Scientist: What is the target, and what are we starting from?

Colleague: The target is a four-helix bundle protein from Bacteria, and the chain here may be just one domain of it. The binder is a 64-residue minibinder.

Target sequence: MTFAFERLHVYQKSMSLADEVCRVTTAFPRGYWFLVDQLNRAVLSVVTNLAEGNGRFTAPDRKHFFGIARGSLHECVPLLDLAARQSLLDTAQHARLKADVEEIARMLSGLIRRMEKPLKGPATKR
Starting binder sequence: DDDDDDDDENDSLISISIEALRIWYNRVSRYASDSSIPSFLRRNFASMRRFLVRVIKRLEKRLQ

Backbone model:
Amino acid sequence: MTFAFERLHVYQKSMSLADEVCRVTTAFPRGYWFLVDQLNRAVLSVVTNLAEGNGRFTAPDRKHFFGIARGSLHECVPLLDLAARQSLLDTAQHARLKADVEEIARMLSGLIRRMEKPLKGPATKR
Amino acid sequence: DDDDDDDDENDSLISISIEALRIWYNRVSRYASDSSIPSFLRRNFASMRRFLVRVIKRLEKRLQ
């Protein structure tokens, strides 16, 4: 699987996740609007930062945006756990969404490592 | 010169990313105007729509 194809695959999975989160949160009761807001902002950050990183940046710039997207994925885990504890997600929904978040985060970590192209010089600064 | 070996693949990814963001923009716009959705959620979707416009425009400039 090529590097460009892996980036596309991660992007498509992230869009599916974002779509499902947007859909399920519209059914949350009014008392949970703060959780709706936090979840939707987190998945929006994932997909938009992946799109920014897929633009014509250097490898360090791409890595930066992918790192932000990975951080936003990490934020989704406790929010999804909280939603499940409040019975806003059933057991199967929660397990599926959480597994998707964790899988995408692992794929991003792999992509980020591949973007850490070794510089041939001793360019240390410390 | 450090971009020339992947330029065609990157242009394809930018185009696919813009297309997917436009689909999401249309959905968010529909939600932002849907009176059956609570007003606080409509405002959140409207904010997301504005942010999406900025990202799409930035990506479109990169294809020029």

Scientist: How does the starting design sit?

Colleague: It lays two helices, joined by a loop, across the target's helices. Along the binder's first helix, Leu13 packs on the target's Ala4, Arg7 and Leu8, Ser17 and Ala20 sit against its Tyr11, Trp24 fills a greasy patch around its Met15 and Val47, and Arg27 forms a salt bridge with its Asp19. Along the second, Phe40 packs on the target's Trp33, Asn44 hydrogen-bonds to its Asp37, and Met48, Phe51 and Leu52 cover its Leu44. Leu59 then rests on its Ala51. The first eight binder residues are all aspartates.

Scientist: How solid is any of this?

Colleague: It is all computed: the structures and the effects come from a structure prediction model, and nobody has measured binding. Each trial is compared with the incumbent, the best design so far.

Scientist: Trial 1. Is isoleucine 14 to asparagine, with leucine 21 to isoleucine, something I'd regret ordering, binding-wise?

Colleague: Probably; binding is predicted to get worse, so the incumbent stays. In the incumbent, Ile14 packs on the target's Gly55 and Leu21 only grazes its Tyr11 and Ala51. The model doesn't place the variant reliably, so its new contacts can't be read. One plausible factor is asparagine's polar side chain replacing a greasy one, but the two mutations aren't separated.

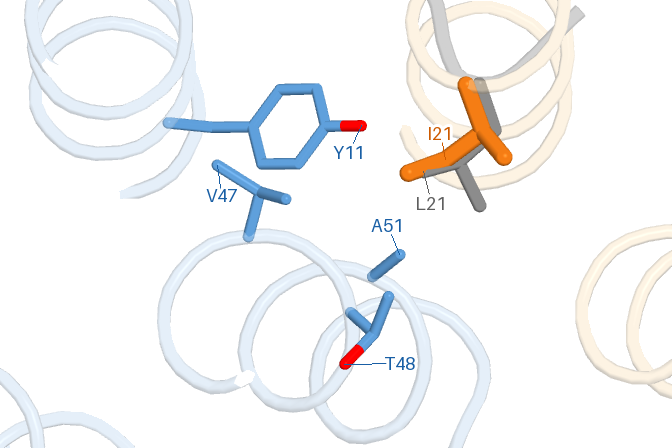
Leucine 21 to isoleucine, with the old side chain in gray, the new one in orange and the target's Tyr11, Val47, Thr48 and Ala51 in blue. Here and below, any dashes link polar atoms that lie close in one sampled model; the discussion ignores those that don't recur across predictions.

Scientist: Trial 2. Rate glutamate 9 to alanine plus leucine 13 to tyrosine as a modification to the binder's binding.

Colleague: Harmful, most likely, and the incumbent stays. Glu9 packs on the target's Ala4, and Leu13 covers Ala4, Arg7 and Leu8. Again the variant has no trustworthy pose. Tyrosine may simply be too large for the space leucine fills, though the loss of Glu9 could matter too.

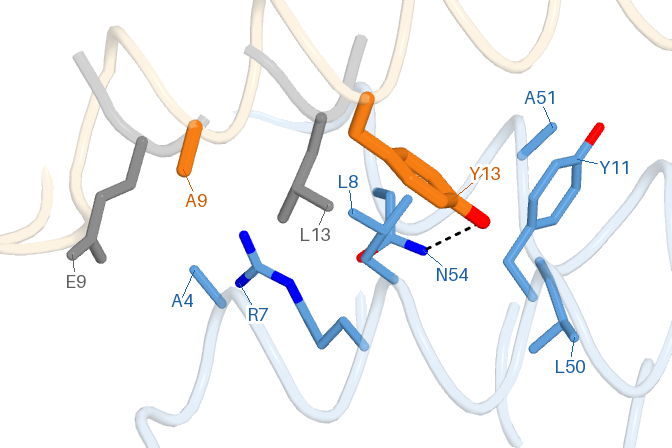
Leucine 13 to tyrosine and glutamate 9 to alanine, near the target's Ala4, Arg7, Leu8 and Tyr11.

Scientist: Trial 3. Does combining asparagine 10 to aspartate, serine 17 to asparagine and leucine 21 to isoleucine sacrifice binding strength?

Colleague: Yes, predicted strength is sacrificed, and none of the three is kept. Asn10 hydrogen-bonds to the target's Arg7. Ser17 packs on Tyr11 and Ala51, while its backbone hydrogen-bonds to Tyr11. With no dependable pose for the variant, the contacts don't show what fails. Asparagine's more polar side chain may suit the spot beside Ala51 less well than serine's.

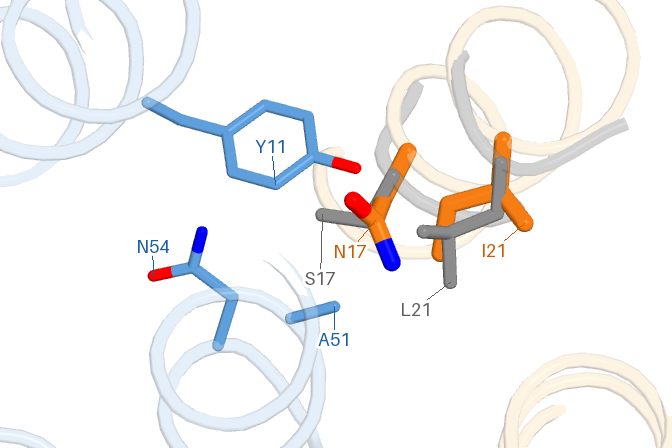
Serine 17 to asparagine and leucine 21 to isoleucine, laid onto the earlier design's pose beside the target's Tyr11, Ala51 and Asn54.

Scientist: Trial 4. Is alanine 20 to leucine, together with leucine 21 to valine, something I'd regret ordering?

Colleague: Probably; binding is expected to get worse, and the incumbent holds. Ala20 is a small residue packed against the target's Tyr11 and Met15, next to Leu21's light touch on Tyr11 and Ala51. The variant's placement is too uncertain to interpret. Leucine may crowd the spot that alanine fits, but valine 21 changes at the same time.

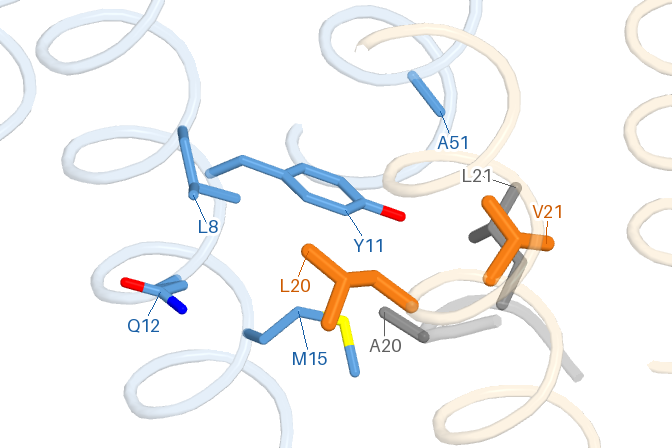
Alanine 20 to leucine and leucine 21 to valine, near the target's Leu8, Tyr11, Gln12, Met15 and Ala51.

Scientist: Trial 5. Rate aspartate 2 to glycine with serine 17 to threonine.

Colleague: Beneficial, most likely; both mutations are carried into the new incumbent. Residue 2 has no steady target contact before or after. Thr17 keeps serine's packing on the target's Tyr11 and Ala51 and the backbone hydrogen bond to Tyr11, and it adds a hydrogen bond to Asn54. That extra polar contact may help. Elsewhere, the binder's Arg27 now packs on Asp19 and its Phe45 on Cys22. The pair is tested together, so the credit stays shared.

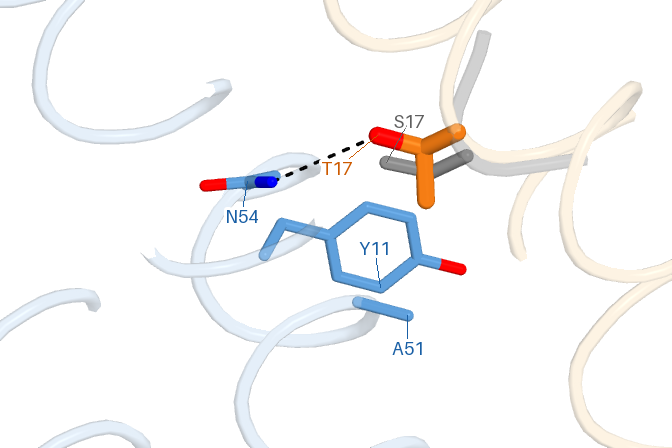
Serine 17 to threonine, beside the target's Tyr11, Ala51 and Asn54.

Scientist: Trial 6. Do aspartate 1 to serine and leucine 13 to valine sacrifice binding strength?

Colleague: No, predicted strength improves, and both mutations join the incumbent. Residue 1 touches nothing steadily in either version. Leu13 packs on the target's Arg7, Leu8 and Asn54; Val13 keeps Leu8 and Asn54 but trades Arg7 for Ala4. The binder's Tyr31 also gains packing on Arg23. A shorter greasy side chain may fit better here, though the trial doesn't isolate it.

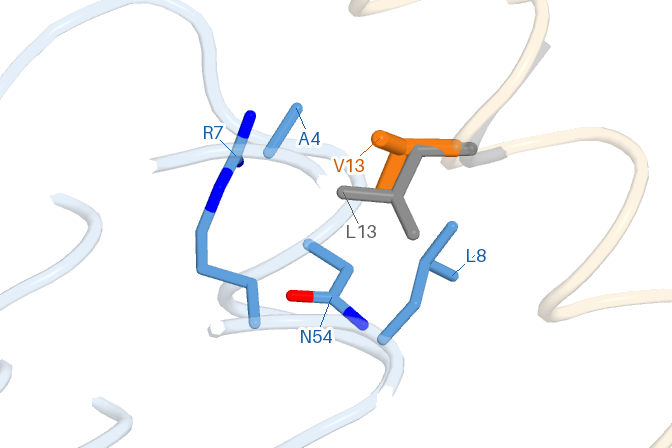
Leucine 13 to valine, among the target's Ala4, Arg7, Leu8 and Asn54.

Scientist: Trial 7. Is aspartate 5 to leucine, on its own, something I'd regret ordering?

Colleague: Probably; binding is predicted to get worse, so aspartate stays. Asp5 has no steady partner, whereas Leu5 packs on the target's Ala4. Yet contacts disappear far from the mutation: the binder's Tyr31 leaves Cys22 and Arg23, and its Pro38 leaves Trp33, while Phe40 picks up Arg30. The new greasy contact apparently doesn't pay for those losses. Why they happen isn't clear from the contacts.

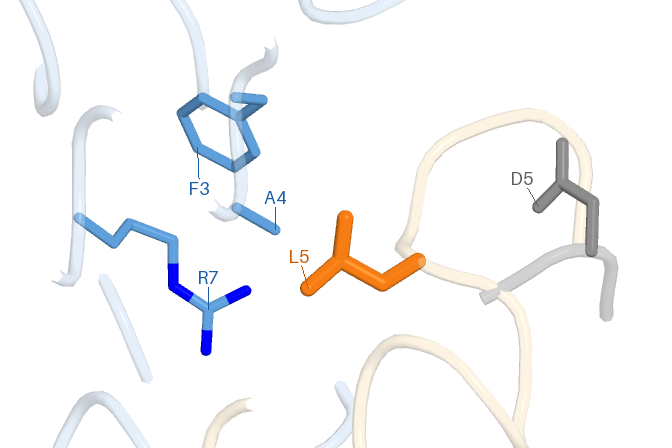
Aspartate 5 to leucine, with the old binder laid onto the new pose near the target's Phe3, Ala4 and Arg7.

Scientist: Trial 8. Rate phenylalanine 40 to isoleucine, again a single mutation.

Colleague: Harmful, most likely; Phe40 remains in the incumbent. Both side chains pack on the target's Trp33, so the list of contacts alone doesn't explain the drop. The likely difference is that isoleucine lacks an aromatic ring to set against tryptophan's.

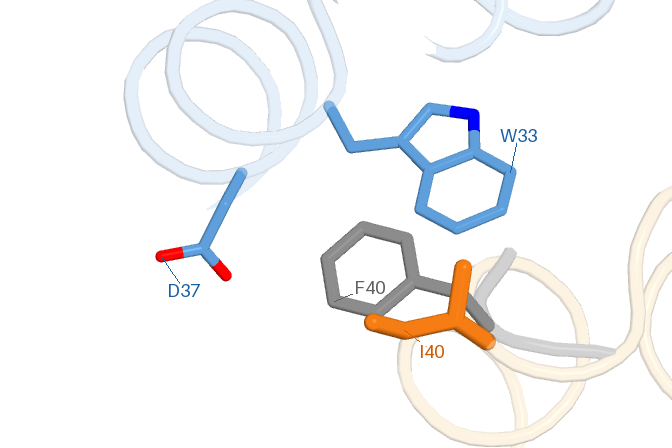
Phenylalanine 40 to isoleucine, near the target's Trp33 and Asp37.

Scientist: Trial 9. Does arginine 27 to phenylalanine, with phenylalanine 40 to methionine and leucine 52 to asparagine, sacrifice binding strength?

Colleague: Yes, and the predicted loss is large; all three are dropped. Arg27 packs on and salt-bridges to the target's Asp19, Phe40 packs on Trp33, and Leu52 packs on Leu44. The variant's pose is too unsure to show what replaces these contacts. Setting a polar asparagine against greasy Leu44 may contribute, but the damage can't be divided among the three.

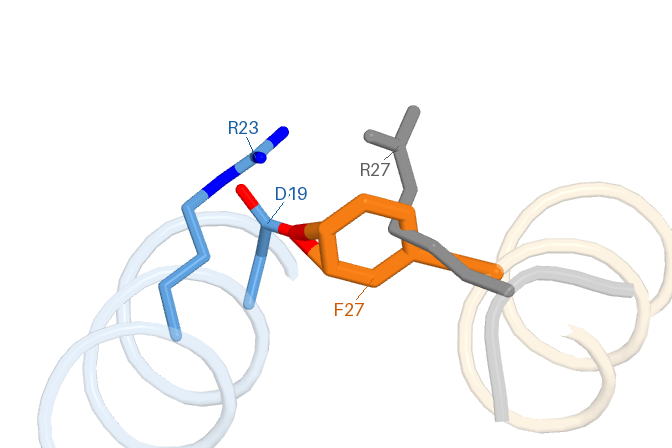
Arginine 27 to phenylalanine, near the target's Asp19 and Arg23.

Scientist: Trial 10. Is leucine 59 to asparagine something I'd regret ordering?

Colleague: Very probably; binding is predicted to get far worse, and this mutation stands alone. Leu59 packs on the target's Ala51, while Asn59 makes only faint contact with Ala51 and Gly55. A polar side chain is likely a poor replacement for leucine against alanine. The binder's Arg27 also loses its packing on Asp19 and Pro38 its packing on Trp33, although Phe40 gains Arg30. The incumbent keeps Leu59.

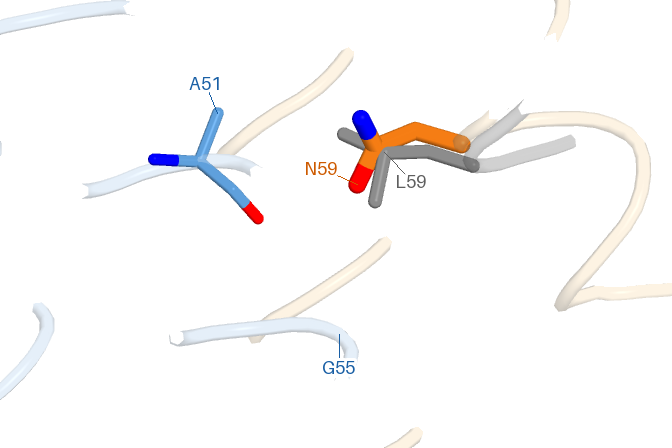
Leucine 59 to asparagine, near the target's Ala51 and Gly55.

Scientist: Trial 11. Rate isoleucine 14 to leucine plus asparagine 44 to aspartate.

Colleague: Neutral, most likely; predicted binding is about the same, and the incumbent stays unchanged. Leu14 packs on the target's Gly55 just as Ile14 does. Asn44 hydrogen-bonds to both Asp37 and Asn40; Asp44 keeps Asn40 but places a negative charge close to negative Asp37. That should be unfavorable, yet the pair shows no clear net cost.

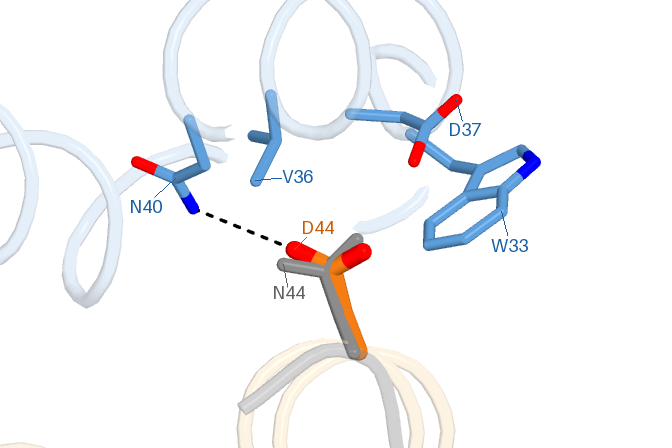
Asparagine 44 to aspartate, near the target's Trp33, Val36, Asp37 and Asn40.

Scientist: Trial 12. Does tryptophan 24 to phenylalanine sacrifice binding strength?

Colleague: No, predicted strength improves, and as the only mutation here it earns the credit. Both side chains pack on the target's Met15, Ala18, Asp19 and Val47; phenylalanine gives up Leu44 and takes on Cys22. The smaller aromatic ring probably fits this greasy patch better. Phe24 enters the incumbent.

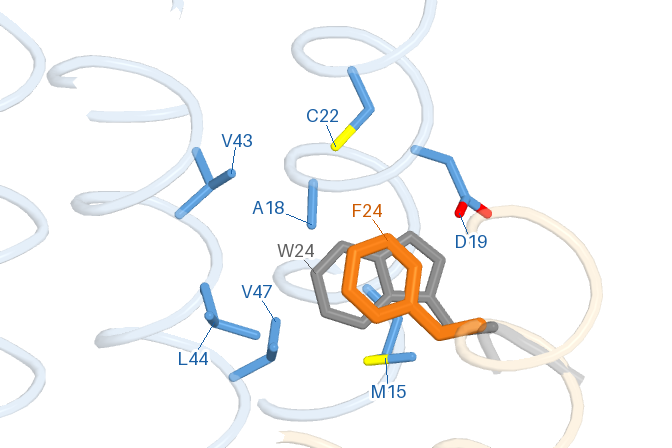
Tryptophan 24 to phenylalanine, among the target's Met15, Ala18, Asp19, Cys22, Val43, Leu44 and Val47.

Scientist: Trial 13. Is arginine 27 to leucine with arginine 62 to glutamine something I'd regret ordering?

Colleague: Not really; binding is predicted to be about unchanged, but the incumbent keeps both arginines. Leu27 still packs on the target's Asp19 without the salt bridge. Arg62 packs on Gly55 but sits close to like-charged Arg56; Gln62 removes that clash and only brushes Gly55 and Phe57. Losing one attraction and one repulsion may roughly cancel.

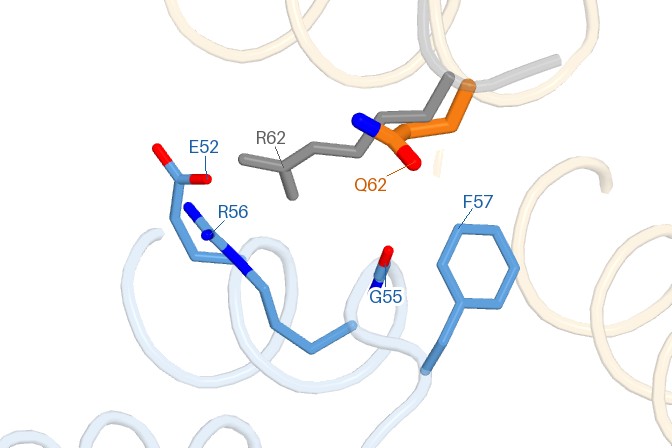
Arginine 62 to glutamine, near the target's Glu52, Gly55, Arg56 and Phe57.

Scientist: Trial 14. Rate aspartate 3 to glycine, asparagine 10 to glutamine and phenylalanine 40 to histidine, taken together.

Colleague: Beneficial, most likely; all three go into the new incumbent. Residue 3 has no steady contact either way. Gln10 keeps asparagine's hydrogen bond to the target's Arg7 and packing on Phe57, and its side chain adds hydrogen bonds to the backbone of Asn54 and Arg56. His40 stays on Trp33, gives up Arg30 and gains a hydrogen bond to Asp37. The added polar contacts may explain the gain, but no single mutation can claim it.

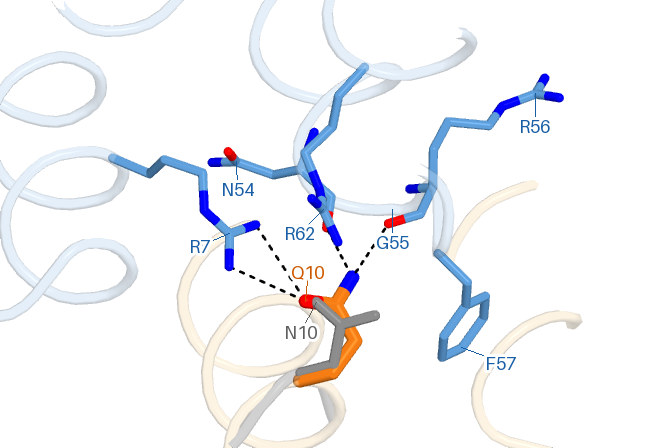
Asparagine 10 to glutamine, near the target's Arg7, Asn54, Gly55, Arg56, Phe57 and Arg62.

Scientist: Trial 15. Do threonine 17 to asparagine, phenylalanine 24 to leucine and isoleucine 37 to asparagine sacrifice binding strength?

Colleague: Yes, a large predicted loss; the incumbent stays. Asn17 keeps the backbone hydrogen bond to the target's Tyr11 but loses the hydrogen bond to Asn54. Leu24 holds only Met15 of the five residues Phe24 covers. Asn37, in the loop, no longer packs on Thr26, and the binder's Leu21 slips off Tyr11. The shared theme is probably lost greasy packing, but the shares can't be separated.

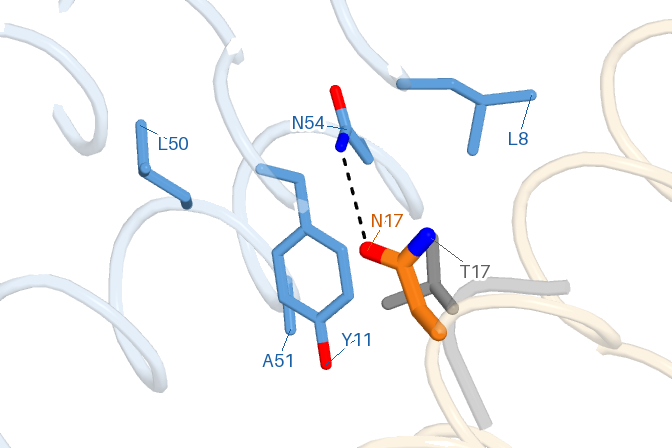
Threonine 17 to asparagine, near the target's Leu8, Tyr11, Leu50, Ala51 and Asn54.

Scientist: Trial 16. Is valine 13 to leucine with leucine 21 to isoleucine something I'd regret ordering?

Colleague: Probably; binding is predicted to get worse, and neither is adopted. Leu13 swaps the target's Ala4 for Arg7 while keeping Leu8 and Asn54. Ile21 merely skims Tyr11 and Ala51, where Leu21 packs firmly, and the binder's Ala20 loses Met15. Weaker packing likely contributes, without showing which mutation costs more.

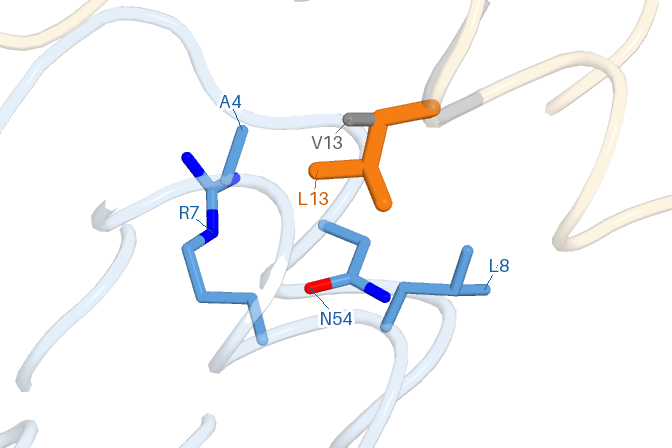
Valine 13 to leucine, near the target's Ala4, Arg7, Leu8 and Asn54.

Scientist: So which design stands at the end?

Colleague: The incumbent from trial 14. It carries serine 1, glycines 2 and 3, glutamine 10, valine 13, threonine 17, phenylalanine 24 and histidine 40, and its predicted binding is far better than the starting design's.

Final binder sequence: SGGDDDDDEQDSVISITIEALRIFYNRVSRYASDSSIPSHLRRNFASMRRFLVRVIKRLEKRLQ

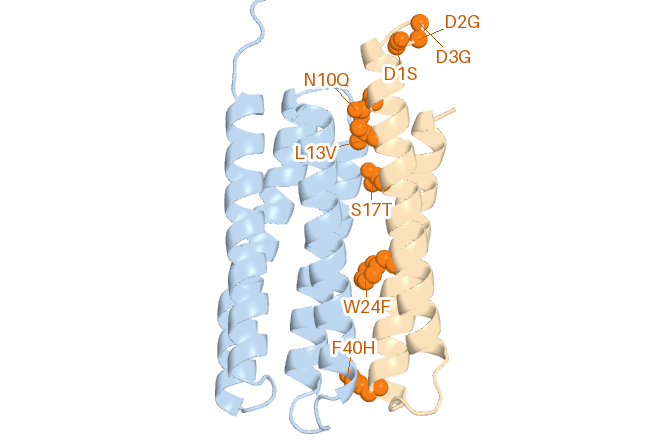
The whole final complex, with the target in pale blue, the binder in pale orange and the side chains that differ from the start as orange spheres.

Scientist: What does this target want from a binder?

Colleague: On the first helix, the predictions favor a compact greasy residue at 13, where valine does better than leucine or tyrosine in paired trials. They favor threonine at 17, touching Tyr11, Ala51 and Asn54, and disfavor asparagine there, though always in combinations. Position 24 wants phenylalanine: its gain over tryptophan is isolated, while leucine appears only in a poor triple. Alanine at 20 and leucine at 21 look worth keeping, since every combination that changes them does worse.

Scientist: And the polar positions?

Colleague: Glutamine at 10 can reach Arg7 and the backbone near Asn54, but its benefit is bundled with two other mutations. Arginine at 27 pairs with Asp19, yet leucine is tolerated alongside the change at 62, so that salt bridge may not be essential.

Scientist: What about the second helix?

Colleague: Leucine at 59 is the clearest requirement: asparagine alone brings a large predicted loss. Position 40 favors an aromatic side chain against Trp33; isoleucine alone is worse, and histidine, which can also reach Asp37, arrives in a favorable triple. Keeping leucine at 52, over Leu44, is the cautious choice. Avoid polar side chains against greasy patches, and don't assume an added greasy contact helps: leucine at 5 gains one and still does worse.